The target is a bacterial lipid/polyisoprenoid-binding YceI-like domain-containing protein: MSATTELQIPAGTWAVDASHTEVGFVARHLMVSKVRGTFREVSGTVEIAEDVTKSTVDVTAQIASVETGSADRDTHLKSGDFFDAETYPTMHFVSTSFDGATLTGDLTIKDVTKPVSFEVDFGGVGQDPWGNTKAGFEATTTVNRKDWGLTWNAAVEGGGVLVSDKITINIDVQLAKQA

The starting binder is a 126-residue nanobody: EVQLVESGGGLVQPGGSLRLSCAASGRTSSLDIMAWFRQAPGQEREFVAGIFLKYGITLYADSVRGRFTNSRDNSKNTLYLQMNSLRAEDTAVYYCAAKEDDWIPSKSDPGFWDYWGQGTLVTVSS

Backbone model:
């Protein structure tokens, strides 16, 4: 089966397997390096239809689960300068269309909802040691954080800024088939 | 553990120049940012200039931009502040500070800095 035209994944309800899922992001720092982070607490469901283009996705990530390798940055990201996790503890994606390669949906961060499109790559279907059917997907997109009001920055000498506006989102998700 | 020792303070006339030094010792390889702060009598400690050690990228307070220059000597773990065109309002105790993380939520908040020197007095006589 071609990876670009048809998915060979059983129809039904699939749940996000948080322990094998990574919602990652990358920003540029000081224009010369990268900051990488992940959200570790992710949940949701994927309904795979017989016609895969009718499939749906509803996924939530907990903002408090962000990890970037810097305690000051993780605390700062949860503050009102960024996600304001005390007021907005989650971010939420609900799909609106899927054409077999591009998944489009509404991404809500804080009080802002904007459409986002992910390029999706199917990694396959298999079974774990307990007989559960699992499926793997990768998804990637690039967004501008300012679209959700995440505008904090600091200028440095030489015309640069501390953090890029463009954010790459890289997702490695495992799904577990429900009964 | 990191220790920071400032030197080079003194009395100078308005329009004059001074060069401050901050020597870092101990576990200095863990440092990502070094900076200068200053505190005039009765004032809060304020950020003056900083440098991201790995990249050489600098930060300046608006009040000193164009007059003060940060530089460093990595072979000696020493941060320098060249202060030119000094004014009476530059009179303060100048402190060296360092941070073990290259992320700085607010450069002007002293609470984000991990290590501090004892300070060196600069007096610009009017």
């Amino acid at each position: 089966m071609s990876a670009t035209t048809e998915l060979q994944i059983p129809a039904g309800t699939w749940a996000v397997d948080a322990s094998h899922t990574e919602v990652g992001f990358v920003a540029r720092h000081l224009m010369v390096s990268k900051v990488r982070g992940t959200f570790r607490e992710v949940s949701g469901t994927v309904e795979i239809a017989e016609d895969v283009t009718k499939s749906t996705v509803d996924v939530t990530a907990q903002i408090a689960s962000v990890e970037t390798g810097s305690a000051d940055r993780d605390t700062h990201l949860k503050s009102g300068d960024f996600f304001d996790a005390e007021t907005y503890p989650t971010m939420h994606f609900v799909s609106t269309s899927f054409d077999g390669a591009t998944l489009t949906g509404d991404l809500t961060i804080k009080d802002v909802t904007k459409p986002v499109s992910f390029e999706v790559d199917f990694g396959g279907v298999g079974q774990d040691p307990w007989g559960n059917t699992k499926a793997g997907f990768e998804a990637t997109t690039t967004v501008n954080r300012k679209d959700w009001g995440l505008t904090w920055n600091a200028a440095v000498e030489g015309g640069g800024v501390l953090v890029s506006d463009k954010i790459t989102i890289n997702i490695d998700v495992q799904l577990a088939k429900q009964a | 553990e990191v220790q920071l020792v400032e030197s080079g303070g003194g009395l100078v006339q308005p329009g004059g120049s001074l060069r401050l030094s901050c020597a870092a010792s101990g576990r200095t390889s863990s440092l990502d940012i070094m900076a200068w702060f200053r505190q005039a009598p009765g004032q809060e400690r304020e950020f003056v200039a900083g440098i991201f050690l790995k990249y050489g990228i600098t930060l300046y307070a608006d009040s000193v931009r164009g007059r003060f220059t940060n530089s460093r000597d990595n072979s000696k773990n020493t941060l320098y502040l060249q202060m030119n065109s000094l004014r009476a309002e530059d009179t303060a105790v100048y402190y060296c500070a360092a941070k073990e993380d290259d992320w700085i939520p607010s450069k002007s908040d002293p609470g984000f800095w991990d290590y501090w020197g004892q300070g060196t007095l600069v007096t610009v006589s009017s």

The target site combines helical D72, R73 and H76, strand residues H29, V32, S33 and V35, and loop residues including L30, M31, S70, F82, W152, V156, E157, L162 and V163. Every structure and binding effect here is inferred by computation, not observed. Numbering runs sequentially along each chain, rather than by an antibody scheme. Mutated residues always belong to the binder, and the residues they touch to the target.

Q: Round 1 makes T58Y and I104F. In CDR2, T58 forms a backbone-to-backbone hydrogen bond with target E157; in CDR3, I104 grazes W152 and L162. Is this variant worth synthesizing for tighter binding?

A: No, it is predicted to bind worse, so the start remains the running best. Y58 keeps the backbone bond, F104 rests against L162, and binder F112 reaches target T75. However, binder Y60 and R65 lose their hydrogen bond and salt bridge to E157, and binder W103 leaves W152. Those losses may outweigh the added packing.

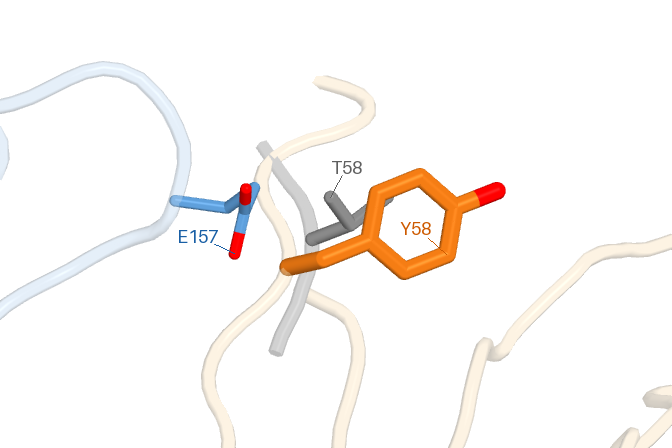
T58Y beside target E157, with the old side chain gray, the new one orange and the target blue. These views use one predicted model apiece and draw its polar contacts as dashes; some don't hold up in repeat predictions, and the text doesn't count them.

Q: Round 2 tries L59F and P105Y. L59 lies against target V156, and P105 against H76. Does the pair strengthen, weaken or preserve binding?

A: It weakens it greatly, by this estimate, and is dropped. The variant has no reliable placement on the target. Either aromatic ring might crowd its neighbors, and losing proline may loosen CDR3.

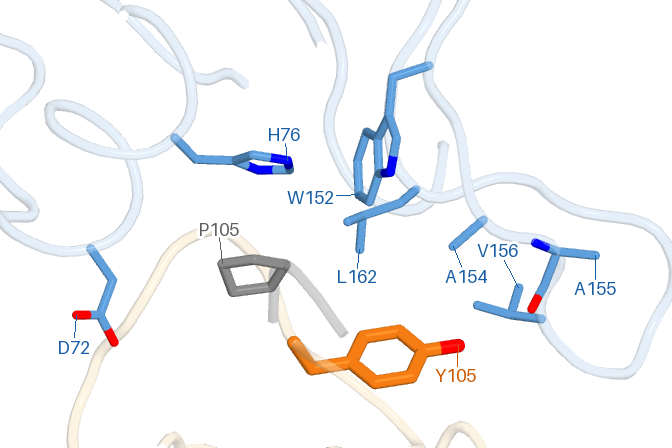
P105Y laid onto the earlier pose, with target residues including H76 and W152.

Q: Round 3 brings F52W and I57K to CDR2. F52 touches target L30 and L162, while I57 touches L30 and V156. What happens to affinity?

A: Predicted affinity falls sharply, and the start stays. No dependable complex emerges. Lysine would bring charge to a hydrophobic patch and tryptophan would need more room, but their effects cannot be separated.

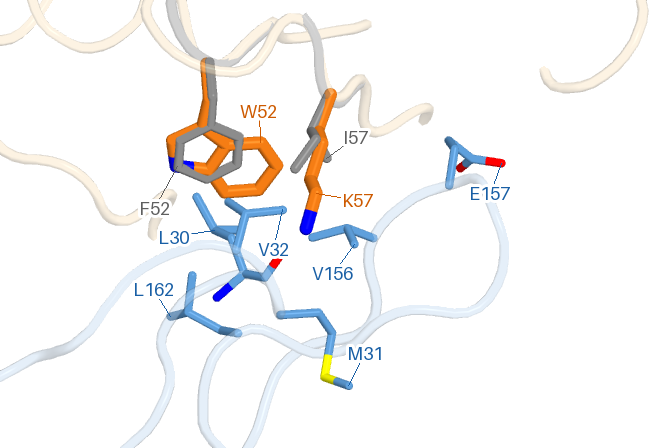
I57K and F52W laid onto the earlier pose, with target residues including L30, V156 and L162.

Q: Round 4 makes I57Y and T58H, replacing the isoleucine against target L30 and V156 and the threonine whose backbone bonds to E157. Is this one worth making?

A: Yes, it is predicted to bind better and becomes the running best. Y57 keeps both contacts, adds M31 and hydrogen-bonds to the backbone of L30. H58 retains the backbone bond and also leans against E157. Broader coverage plausibly helps, though neither mutation earns the credit alone.

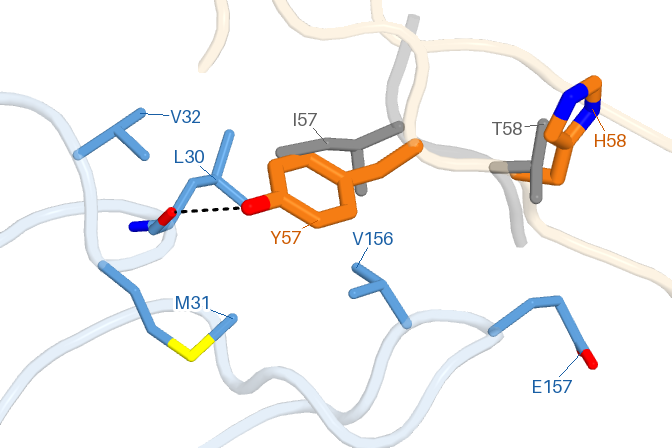
I57Y and T58H with target L30, M31, V32, V156 and E157.

Q: Round 5 combines Y55E, D102S and S106N. Y55 touches target L30 and V32 and hydrogen-bonds to S33. D102 sits against H29, bonding to it through the backbone, and S106 has no lasting contact. What is the best estimate for binding?

A: It strengthens, by this estimate, and all three are carried forward. E55 keeps the tyrosine's contacts, S102 touches and hydrogen-bonds to H29, and N106 finds no steady partner. Binder Y57 loses its bond to L30. The contacts do not clearly explain the gain.

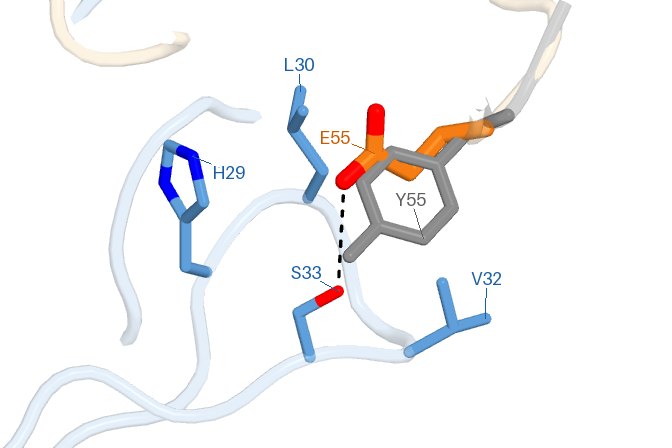
Y55E with target H29, L30, V32 and S33.

Q: Round 6 makes E55Y and K107L. E55 meets target L30, V32 and S33, while K107 has no consistent partner. How does affinity respond?

A: Computed affinity drops steeply, with no trustworthy pose, and both are discarded. Tyrosine served at 55 in earlier designs, which casts suspicion on K107L, perhaps through the shape of CDR3. The surrounding sequence has also changed, so this remains a guess.

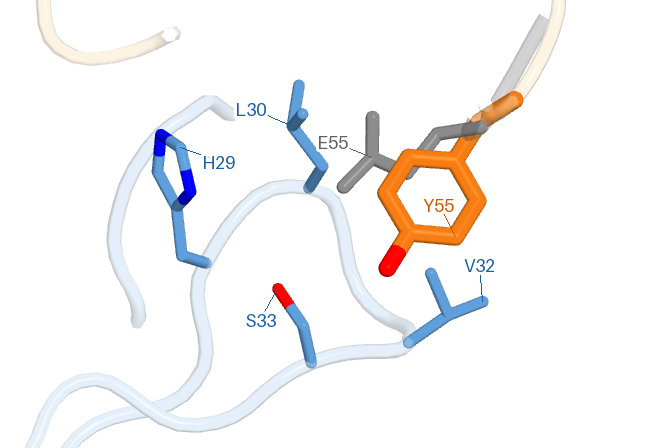
E55Y with target H29, L30, V32 and S33.

Q: Round 7 makes Y57L, H58R and L59N. Y57 covers target L30, M31 and V156, H58 holds E157, and L59 touches V156. Would synthesis be worthwhile?

A: No, binding is expected to be far worse, and the round 5 design stays. The binder cannot be placed with confidence. A smaller residue at 57 and a polar one at 59 may strip hydrophobic cover from V156.

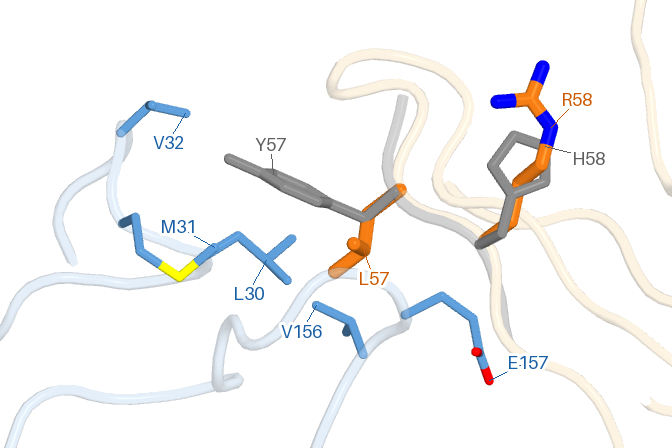
Y57L and H58R laid onto the earlier pose, with target residues including L30, V156 and E157.

Q: Round 8 tries K99R and F112Y in CDR3. K99 forms a salt bridge with target D72, and in the running best F112 rests against that same aspartate. Is binding stronger, weaker or unchanged?

A: Stronger, by this estimate, making this the running best. R99 keeps the salt bridge, Y112 keeps the packing, and binder W103 gains target V35. Arginine's broad charged group and tyrosine's hydroxyl may suit an acidic neighbor, although the two are not tested apart.

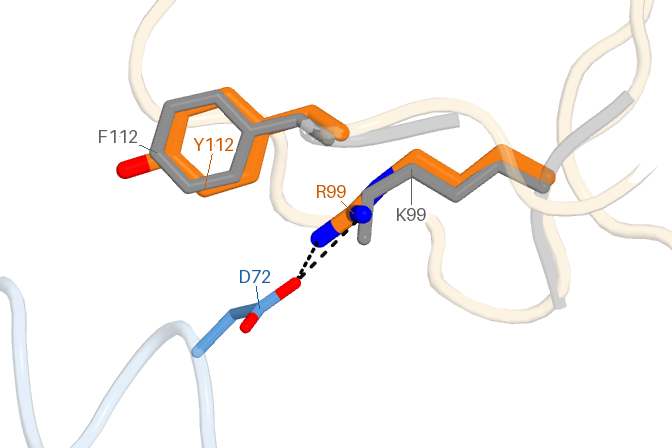
K99R and F112Y with target D72.

Q: Round 9 makes D101R, W103F and P105I. D101 hydrogen-bonds to target S70, close to the like-charged D72. W103 touches V35, R73, F82, W152, L162 and V163 and hydrogen-bonds to H76, which P105 also touches. What is the effect on affinity?

A: Predicted affinity decreases greatly, and none is kept. No credible pose results. Phenylalanine is smaller than tryptophan and lacks its hydrogen-bond donor, a loss that may overwhelm any relief of repulsion at 101.

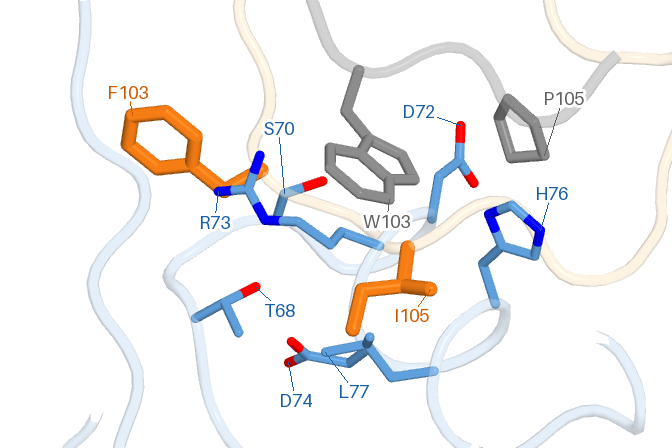
W103F and P105I laid onto the earlier pose, with target residues including R73 and H76.

Q: Round 10 combines L59K, R99P and P105F. The old residues touch target V156, bridge to D72 and touch H76, respectively. Should this variant be made?

A: No, it is modelled to bind far worse and is set aside. Its position on the target is uncertain. Proline cannot form the salt bridge, lysine is a poor partner for valine, and moving a proline could reshape CDR3.

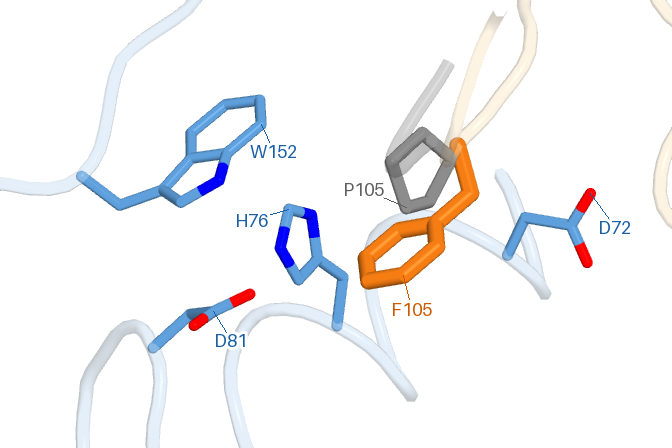
P105F laid onto the earlier pose, with target D72, H76, D81 and W152.

Q: Round 11 makes D101S, W103T and P105S. D101 bonds to target S70, W103 spans the pocket around F82 and W152, and P105 meets H76. Which way does binding move?

A: It weakens markedly, by this estimate, and the running best holds. There is no convincing complex. Threonine would probably leave much of the pocket empty, while serine at 105 could make the loop floppier.

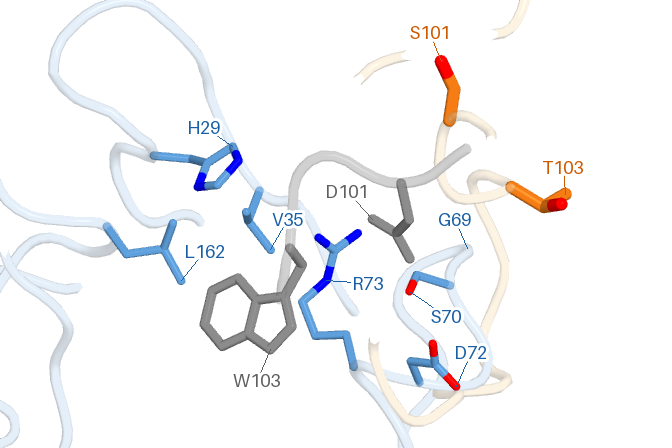
W103T and D101S laid onto the earlier pose, with target residues including V35, S70 and R73.

Q: Round 12 tries S102L and W103Y. S102 touches target H29 and hydrogen-bonds to it through both backbone and side chain; W103 occupies its pocket and bonds to H76. How does affinity change?

A: Computed affinity decreases, so neither is kept. L102 touches H29 but loses both hydrogen bonds. Y103 bonds to H76 and touches H29, R73, H76, W152 and L162, yet misses V35, F82 and V163. Tyrosine seems to fill the pocket only partly, though the lost bonds may matter too.

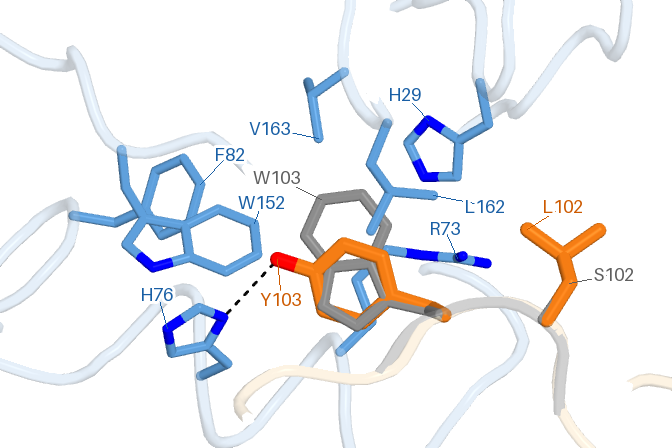
W103Y and S102L with target residues including H29, H76, F82 and W152.

Q: Round 13 makes Y57I and R99S. Y57 lies over target L30, M31 and V156, and R99 pairs with D72. Is this a candidate for tighter binding?

A: No, it is predicted to bind much worse, without a reliable pose, and is dropped. Isoleucine was compatible with a pose at the start, so losing the salt bridge is the likelier cause, though unproven.

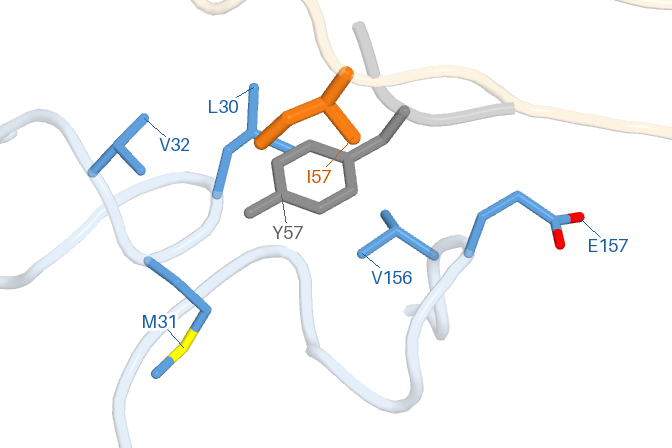
Y57I with target L30, M31, V32, V156 and E157.

Q: Round 14 pairs W103E with P105S. Both old residues meet target H76, and W103 also reaches F82, W152 and their neighbors. Does this strengthen, weaken or preserve binding?

A: It weakens it severely, by this estimate, and the round 8 design stays. The model finds no dependable arrangement. Despite nearby target R73, burying glutamate in a largely hydrophobic pocket is probably costly, and the proline's rigidity is gone too.

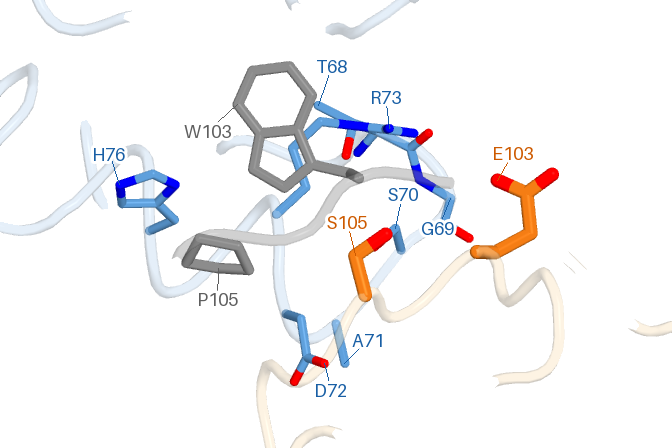
W103E and P105S laid onto the earlier pose, with target residues including D72, R73 and H76.

Q: Round 15 makes R99L and Y112R. R99 forms the salt bridge to target D72, and Y112 rests against that residue. What becomes of affinity?

A: Expected affinity falls a long way, and both are discarded. No pose can be trusted. An arginine at 112 apparently cannot make up for the combined loss of the charge at 99 and the aromatic ring.

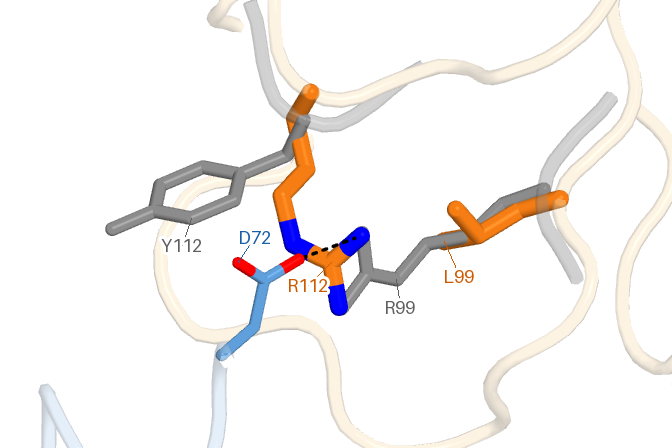
Y112R and R99L with target D72.

Q: Round 16 combines F52L, H58Y and D101Y. F52 now touches target L30, V156 and L162, H58 holds E157, and D101 bonds to S70 near D72. Is it worth synthesizing?

A: No, predicted binding is far worse, and the running best is unchanged. The complex is left unresolved. Leucine may underfill the hydrophobic patch, and tyrosine may be too bulky beside S70.

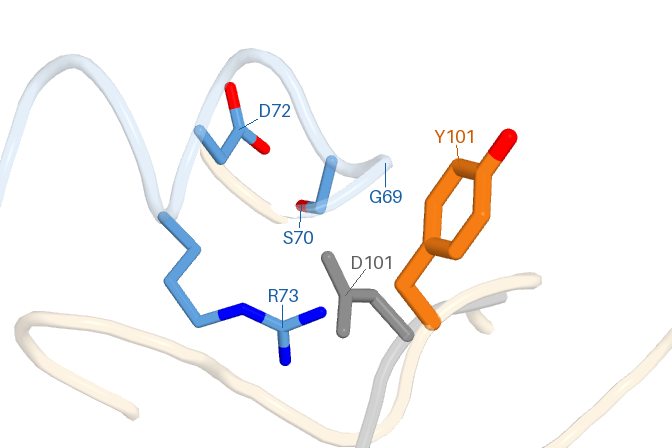
D101Y with target G69, S70, D72 and R73.

Q: Round 17 makes F52L and D101F, changing the ring against target L30, V156 and L162 and the aspartate bonded to S70. What is the estimate here?

A: Predicted binding weakens greatly, again with no secure pose, and neither is kept. H58 is untouched, so such a drop does not require changing it. Phenylalanine cannot hydrogen-bond through its side chain, but F52L could equally be responsible.

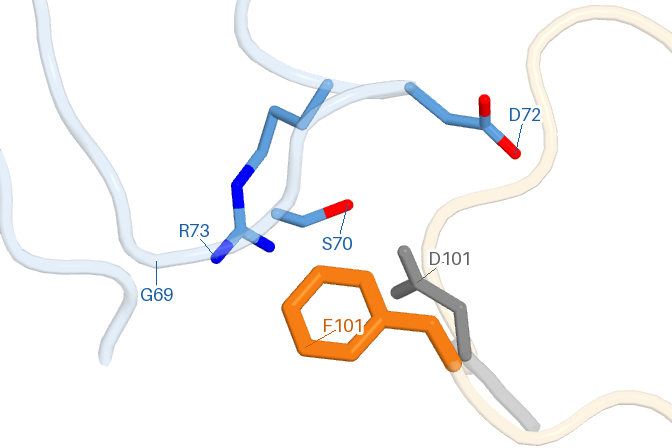
D101F with target G69, S70, D72 and R73.

The overall best is the round 8 design, carrying Y55E, I57Y, T58H, K99R, D102S, S106N and F112Y. It is predicted to bind far better than the start, with a confidently modelled interface.

Its sequence is: EVQLVESGGGLVQPGGSLRLSCAASGRTSSLDIMAWFRQAPGQEREFVAGIFLKEGYHLYADSVRGRFTNSRDNSKNTLYLQMNSLRAEDTAVYYCAAREDSWIPNKSDPGYWDYWGQGTLVTVSS

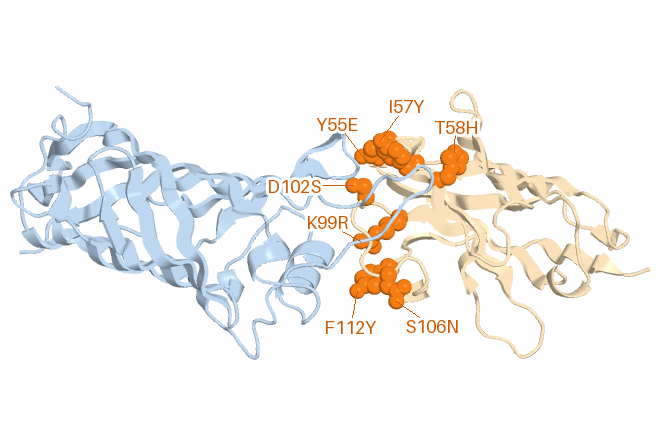
The whole final complex, with the target pale blue, the binder pale orange and side chains that differ from the start as orange spheres.

So what does this target want? In CDR3, the predictions favor tryptophan at 103, filling the pocket around target F82 and W152 and bonding to H76, with proline at 105. They favor a positive residue at 99 facing target D72, best seen as arginine alongside Y112, and small polar residues at 101 and 102 for target S70 and H29.

In CDR2, they favor aromatics at 52 and 57 and leucine at 59 over the patch formed by target L30, M31, V156 and L162. Binder E55 supplies a hydrogen bond to target S33, while binder H58, Y60 and R65 hold target E157.

The predictions argue against shrinking 103, removing the charge at 99, adding bulk at 101, putting polar or charged residues at 59, and disturbing the bonds to E157. Since every round changes several residues together, each single-position preference remains an inference.